The target is an archaeal dodecin domain-containing protein.

Target sequence: MIRKNILNLLSYVIMNVIKSIELVGSSPQGFEEAVKHAISEAKKTLRNIRRVEVMDFEVLMENDEISLYQARIKLFFEVERS

Starting nanobody, numbered sequentially: QVQLVETGGGLVQPGGSLKLSCAASGSISSFSAMGWYRQAPGKQRELVATMTSRGSTYSEDSVKGRFTISRDNAKNTVYLQMNSLKPEDTAVYYCNAIKIGDGFNSYWGQGTQVTVSS

Co-folded model of the target and the binder:
Amino acid sequence: MIRKNILNLLSYVIMNVIKSIELVGSSPQGFEEAVKHAISEAKKTLRNIRRVEVMDFEVLMENDEISLYQARIKLFFEVERS
Amino acid sequence: QVQLVETGGGLVQPGGSLKLSCAASGSISSFSAMGWYRQAPGKQRELVATMTSRGSTYSEDSVKGRFTISRDNAKNTVYLQMNSLKPEDTAVYYCNAIKIGDGFNSYWGQGTQVTVSS
């Protein structure tokens, strides 16, 4: 009755586990490119990326000039069960 | 189908102030970052200020201390408060938003003109 349906809903809710990692992307061109580079690298080894959160924008300085634009991101993906 | 509409531009004297607004057609909490760029005649578009969804901000050195980026999530609007305006701030100001979901998407408004002249 209702108990069986609740168990099915709980099974449905916990079927996919979400894991997250933090990455720092870098680019001499800008923050957008820094974010794109980080995602591109993550895609080489991770699948089922569901969300990317941009945590912070920073710059690396070299000789009083910006050498790199950096974006710190948190990337959320579904863990595969097989 | 994200739309960004900038308002608040105009003609102002040096030392004056303007507040730009960027109204989004959807919830701005869904964007990974929003920000302001500007393009002066004959120049490339350059970053002015940007804000992440968590509220972390970055501003270019040429505007630090004079321009402040902020947002109002209830109004789905991002602002640029511009103080102590200089003739070199004359440009078209564009709102930008990035959204990261199934892919990377970058959205731009049509721009609003800011002219600083005596």

All structures here are predicted, and each mutation's effect comes from comparing modelled interfaces, not from measurement.

Q: The starting nanobody is the first parent. What does Ile98Val, in its CDR3, do?

A: It underperforms in silico and is dropped. Ile98 only grazes the target's Glu32, yet with valine the model cannot place the binder reliably. So faint a contact does not explain the result.

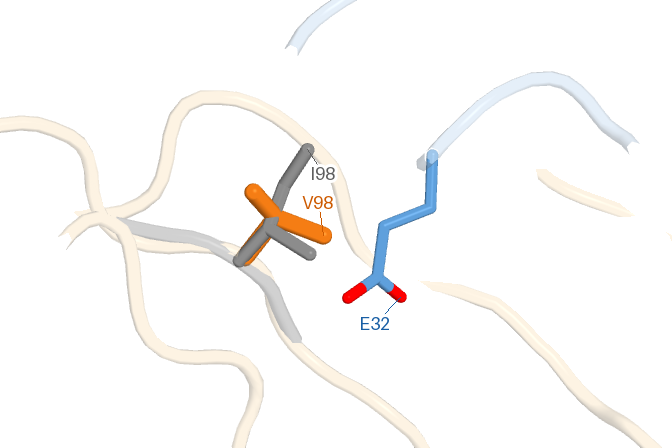
Ile98Val overlaid on the parent's pose near target Glu32, with the old side chain gray, the new one orange and target residues blue. Each close-up shows one of several predicted models, with close polar atoms joined by dashes; the text goes by what most predictions agree on, which may be fewer bonds.

Q: How does Arg54Glu fare in CDR2?

A: The reversal of charge is computed to be unfavorable. The binder's Arg54 lies against the target's Glu53 and Met55 and forms a salt bridge with Glu53. The variant's placement is uncertain, plausibly because glutamate turns that attraction into repulsion.

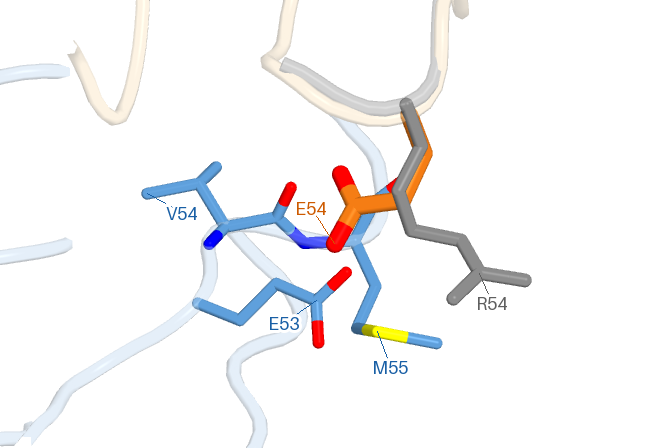
Arg54Glu overlaid on the parent's pose, with target Glu53, Val54 and Met55.

Q: What about Tyr58Met, also in CDR2?

A: By the model, this variant is less likely to bind. Tyr58 rests on the target's Phe31 and Val59, whereas methionine yields no dependable complex. A flat ring may cover this nonpolar patch better than a flexible chain does.

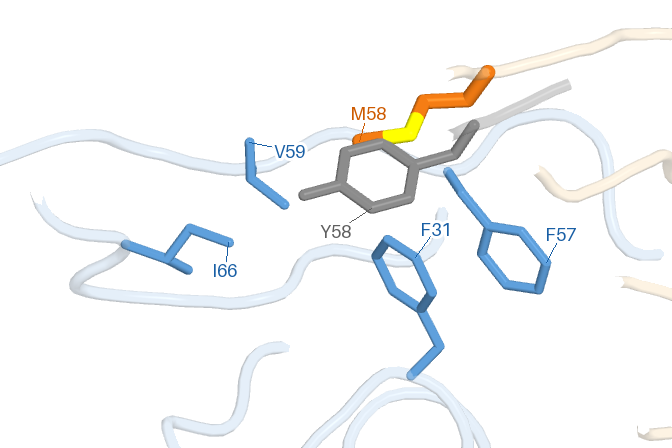
Tyr58Met with target Phe31, Phe57, Val59 and Ile66.

Q: The next step is Ala33Lys, in CDR1. What happens?

A: The variant underperforms in silico. The binder's Ala33 touches the target's Phe57, and with lysine the model settles on no clear arrangement. Burying a charge beside that ring is probably costly.

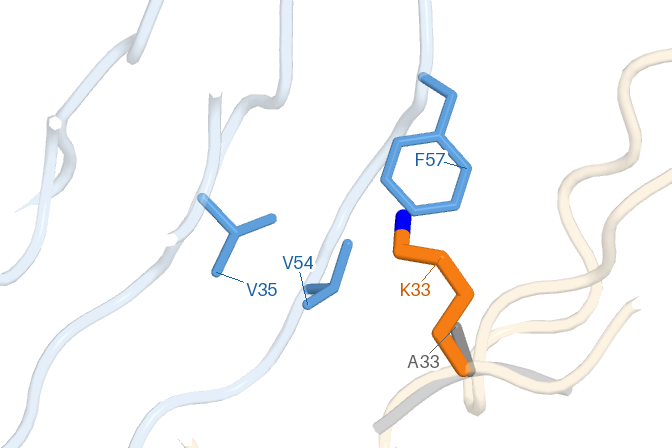
Ala33Lys overlaid on the parent's pose, with target Val35, Val54 and Phe57.

Q: How does the model judge Ile100Arg, in CDR3?

A: It is computed to be unfavorable, so the starting design remains the parent. Ile100 sits against Ile39 on the target's helix and Val52 on a strand. Arginine leaves the docking uncertain, likely because its charged tip suits these hydrophobic partners poorly.

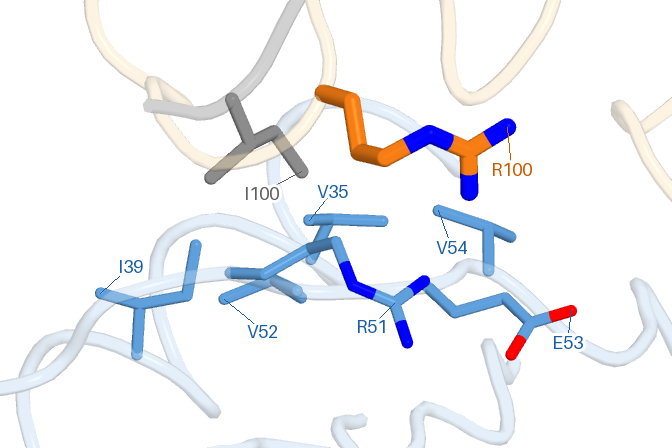
Ile100Arg overlaid on the parent's pose, with target Val35, Ile39, Val52 and Glu53.

Q: What comes of Ala33Phe/Lys99Ser, spanning CDR1 and CDR3?

A: The pair outperforms in silico by a wide margin and becomes the new parent. Where alanine reached only the target's Phe57, Phe33 also meets Glu32, Val35 and Val54, bridging helix and strand. The binder's Phe104 gains contact with target Ile39, while its Ser32 largely lets go of target Val54.

Neither lysine nor serine at binder position 99 holds a steady contact. The ring filling a mostly hydrophobic space is the natural explanation, but the mutations arrive together and their shares cannot be separated.

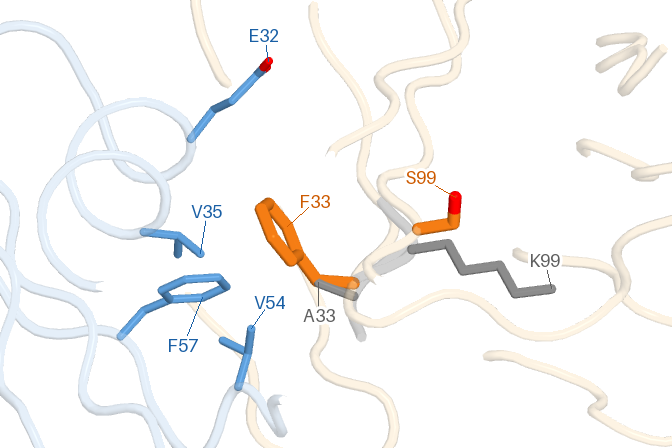
Ala33Phe/Lys99Ser with target Glu32, Val35, Val54 and Phe57.

Q: From this parent, what does Phe33Met/Thr52Tyr do?

A: It is computed to be strongly unfavorable and is discarded. In the parent, the binder's Phe33 and CDR2 residue Thr52 both lean on the target's Val54 and Phe57. The variant has no reliable placement. Losing one ring may leave a gap, and adding another may crowd the strand; either could be responsible.

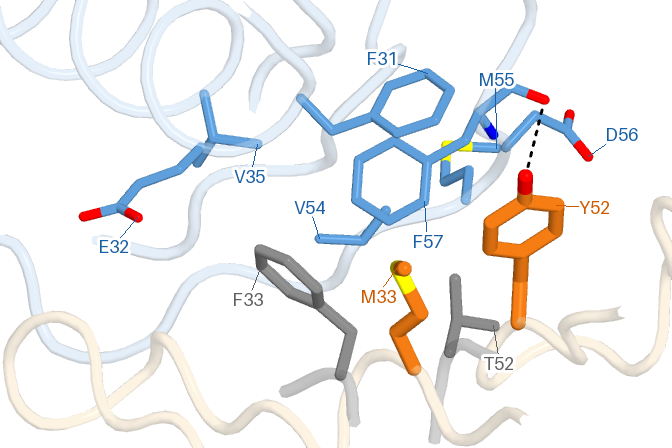
Phe33Met/Thr52Tyr with target Phe31, Val35, Val54 and Phe57 among the residues drawn.

Q: And Thr50Tyr/Ile98Val, in CDR2 and CDR3?

A: The result is about level in silico, and the parent stays. Tyr50 lies on the target's Phe31 and Phe57 just as threonine did, and Val98 keeps the contact with target Glu32. The binder's Phe104 slips off target Ile39. A ring apparently fits at position 50 but finds no new partner.

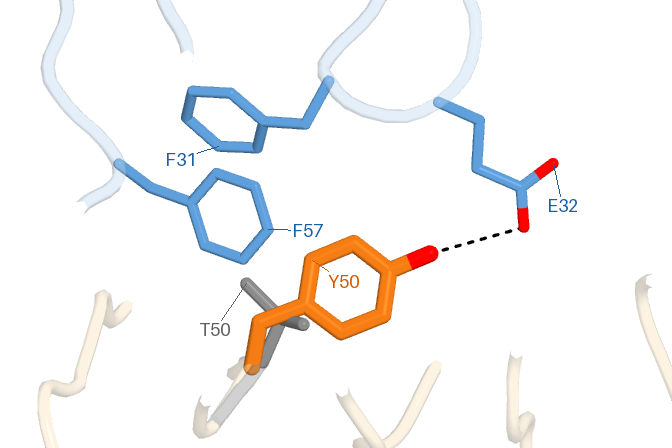
Thr50Tyr with target Phe31, Glu32 and Phe57.

Q: What does Thr50Leu do by itself?

A: By the model, binding is about as likely as before, so the mutation is not kept. Leucine retains the target's Phe31 and Phe57, and the binder's Thr52 picks up target Met55. However, binder Phe33, Ile98 and Phe104 lose target Val35, Glu32 and Ile39, respectively. The extra bulk seems to shift the fit without improving it.

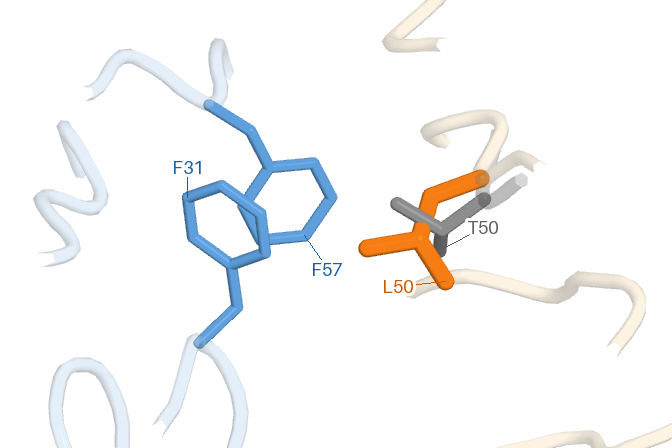
Thr50Leu with target Phe31 and Phe57.

Q: How does Ser106Ile fare in CDR3?

A: It underperforms heavily in silico. Ser106 hydrogen-bonds to Glu32 on the target's helix, and with isoleucine the model finds no convincing complex. The likely cost is replacing a hydroxyl with a bulky hydrocarbon beside a carboxylate that needs a polar partner.

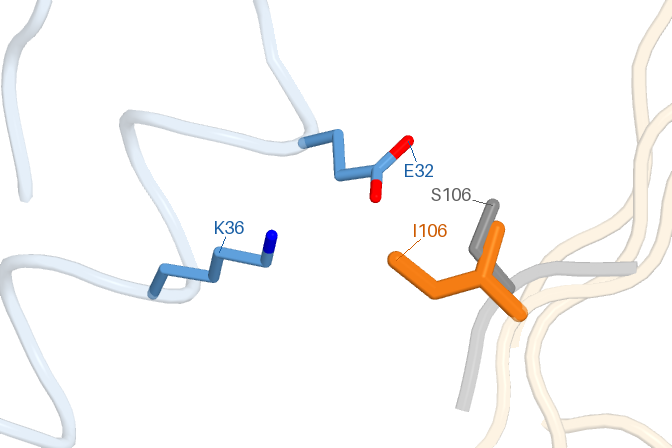
Ser106Ile overlaid on the parent's pose, with target Glu32 and Lys36.

Q: What is the effect of Arg54Asn/Ser56Asp in CDR2?

A: The model makes this variant much less likely to bind. In the parent, Arg54 pairs with the target's Glu53, and Ser56 touches and hydrogen-bonds to the target's Asp56. The variant cannot be positioned with confidence. Removing a positive charge and adding a negative one probably both hurt along this acidic strand, though this step does not separate them.

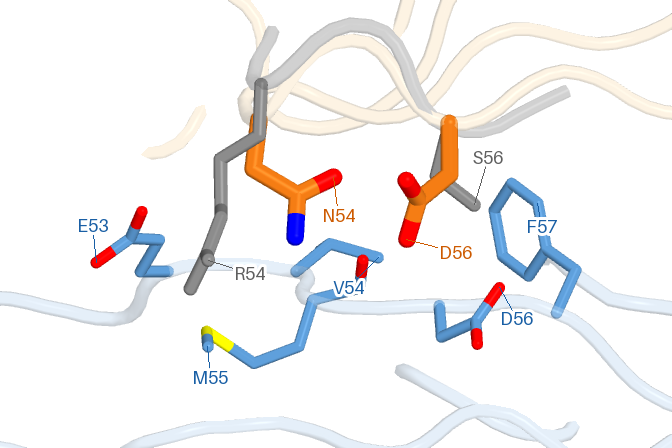
Arg54Asn/Ser56Asp overlaid on the parent's pose, with target Glu53 through Phe57.

Q: What does Ile98Val do alone, in the parent carrying Ala33Phe/Lys99Ser?

A: Here it outperforms in silico and joins those mutations in a new parent. Ile98 presses on the target's Glu32, while the shorter valine only brushes it, so added contact is not the explanation. The same mutation was unfavorable in the starting design. Perhaps trimming this side chain helps only once the large Phe33 also lies against Glu32.

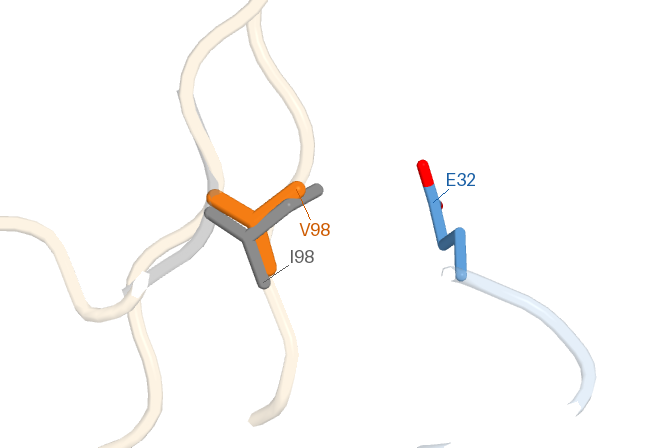
Ile98Val with target Glu32.

Q: What follows from Phe33Tyr/Val98Pro?

A: The combination is computed to be highly unfavorable, and the parent stands. The binder's Phe33 spans the target's helix and strand, and its Val98 lightly touches target Glu32, but the variant's docking is unresolved. Tyrosine may bury a hydroxyl among nonpolar groups, or proline may distort the base of CDR3.

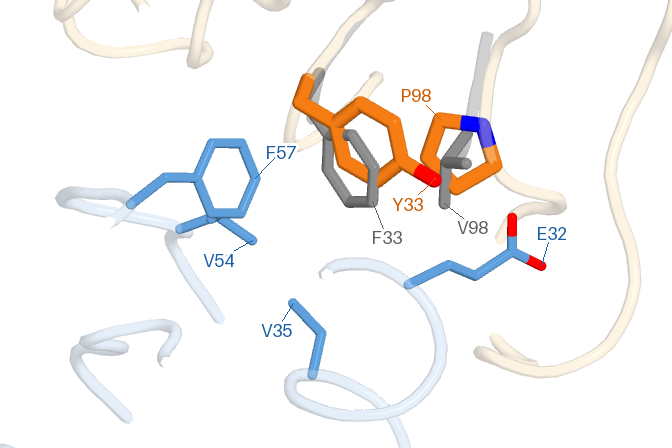
Phe33Tyr/Val98Pro overlaid on the parent's pose, with target Glu32, Val35, Val54 and Phe57.

Q: What about Phe33Met on its own?

A: Methionine underperforms in silico. It keeps the target's Glu32, Val54 and Phe57 but misses Val35. The binder's Ser56 gains a hydrogen bond to the backbone of target Met55, and its Tyr58 reaches target Phe57, yet these do not compensate. This single mutation supports the idea that the ring fills the space better than a slender chain.

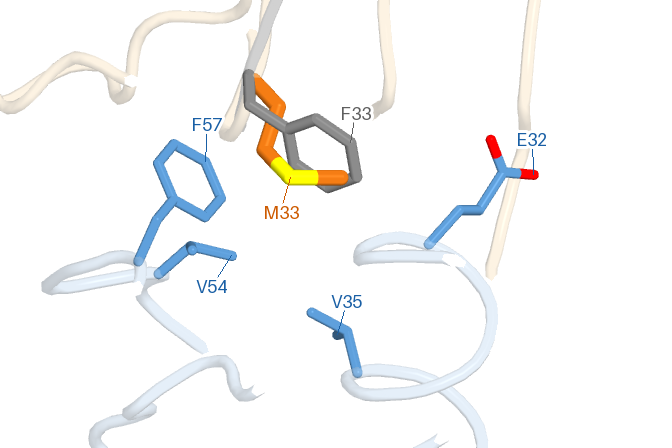
Phe33Met with target Glu32, Val35, Val54 and Phe57.

Q: How does Thr50Arg/Phe104Tyr, in CDR2 and CDR3, compare with the parent?

A: It is far less likely to bind, by the model. Thr50 sits against the target's Phe31 and Phe57, while Phe104 lies along the helix at Glu32, Val35, Lys36 and Ile39. No trustworthy arrangement emerges for the variant. A charge in the aromatic patch is a plausible cause, but the added hydroxyl at 104 could also contribute.

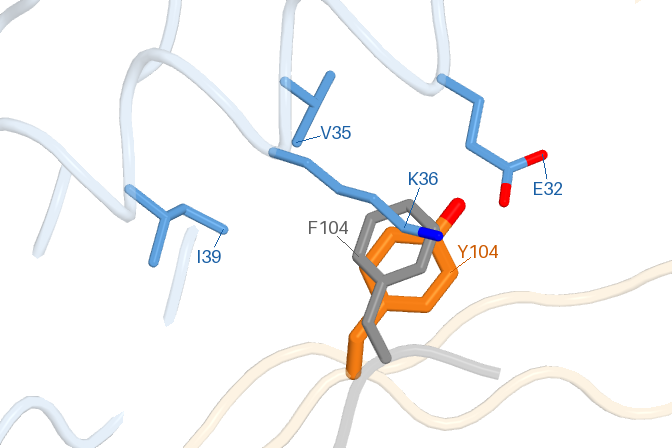
Phe104Tyr with target Glu32, Val35, Lys36 and Ile39.

Q: What does Ser32Glu/Phe104Leu, in CDR1 and CDR3, do?

A: This pair is computed to be unfavorable. The binder's Ser32 skims the target's Val54, and glutamate there only skims Val52 and Val54. Leu104 keeps the target's Glu32, Val35 and Lys36 but falls short of Ile39. The shorter reach may matter, as may a charge near the valines.

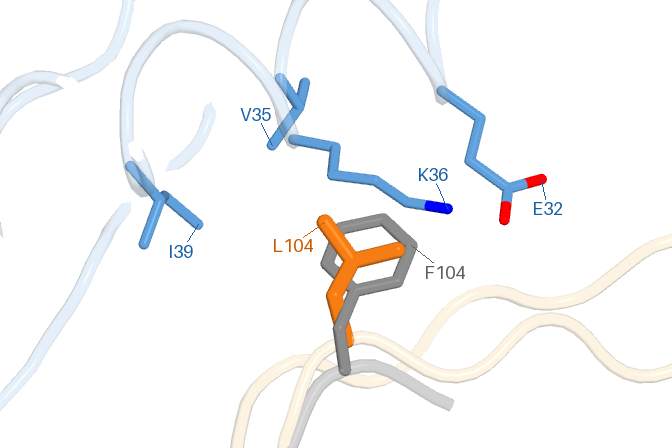
Phe104Leu with target Glu32, Val35, Lys36 and Ile39.

Q: What happens with Thr50Gly?

A: It underperforms sharply in silico. Glycine has no side chain to lay against the target's Phe31 and Phe57, and the predicted placement becomes unreliable. Since leucine and tyrosine were accommodated in an earlier parent, the problem is probably an empty space or a looser binder backbone.

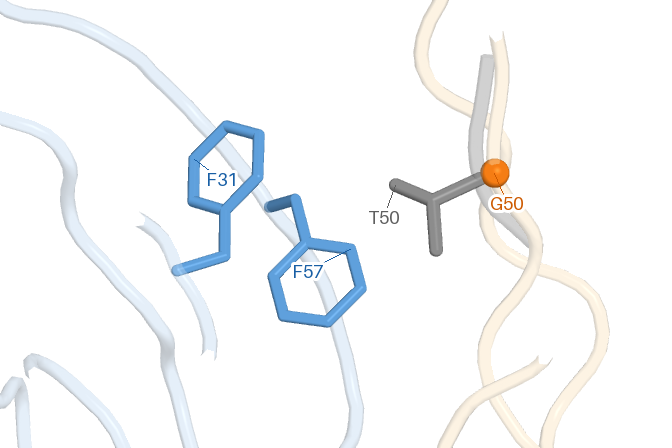
Thr50Gly overlaid on the parent's pose, with target Phe31 and Phe57.

Q: How does Tyr58Glu/Asn96Leu, in CDR2 and CDR3, fare?

A: The model finds it much less likely to bind, and it is set aside. Tyr58 covers the target's Phe31 and Val59, while Asn96 just reaches target Glu32. The variant has no well-defined complex. Losing the ring would fit the earlier methionine result, although Leu96 may share responsibility.

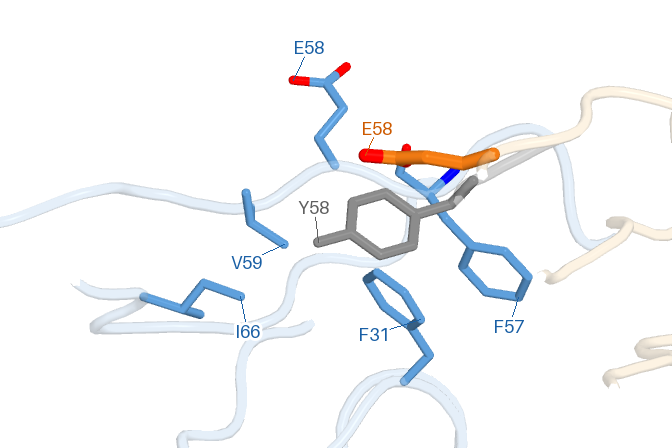
Tyr58Glu overlaid on the parent's pose, with target Phe31, Phe57, Glu58, Val59 and Ile66.

The best design overall carries Ala33Phe/Ile98Val/Lys99Ser. It far outperforms the start in silico, and its predicted interface is moderately confident.

Final sequence: QVQLVETGGGLVQPGGSLKLSCAASGSISSFSFMGWYRQAPGKQRELVATMTSRGSTYSEDSVKGRFTISRDNAKNTVYLQMNSLKPEDTAVYYCNAVSIGDGFNSYWGQGTQVTVSS

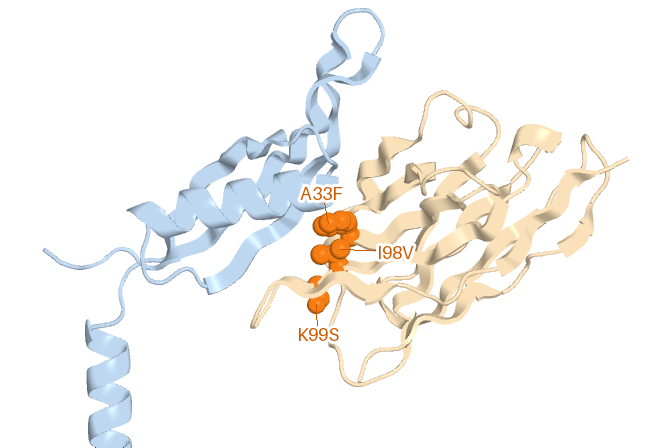
The final complex, with the target pale blue, the binder pale orange and side chains that differ from the start as orange spheres.

The predictions favor a binder that covers the hydrophobic surface shared by this target's helix and strands. At binder position 33, they favor phenylalanine, reaching target Glu32, Val35, Val54 and Phe57. Binder Phe104 lies along the helix, Ile100 bridges target Ile39 and Val52, and Tyr58 covers target Phe31 and Val59, with framework Leu47 also on Phe31. Binder Thr50 and Thr52 flank target Phe57; position 50 appears to need an uncharged side chain, with no clear gain from extra bulk. Valine is preferred at binder position 98, but only after Ala33Phe/Lys99Ser.

Around this core, the model favors polar partners for the target's acids: binder Arg54 for Glu53, Ser56 for Asp56 and Ser106 for Glu32. The predictions argue against charges in the hydrophobic patches, acidic residues facing the acidic strand, methionine in place of the binder's rings at 33 or 58, glycine at 50, and a bulky nonpolar side chain at 106.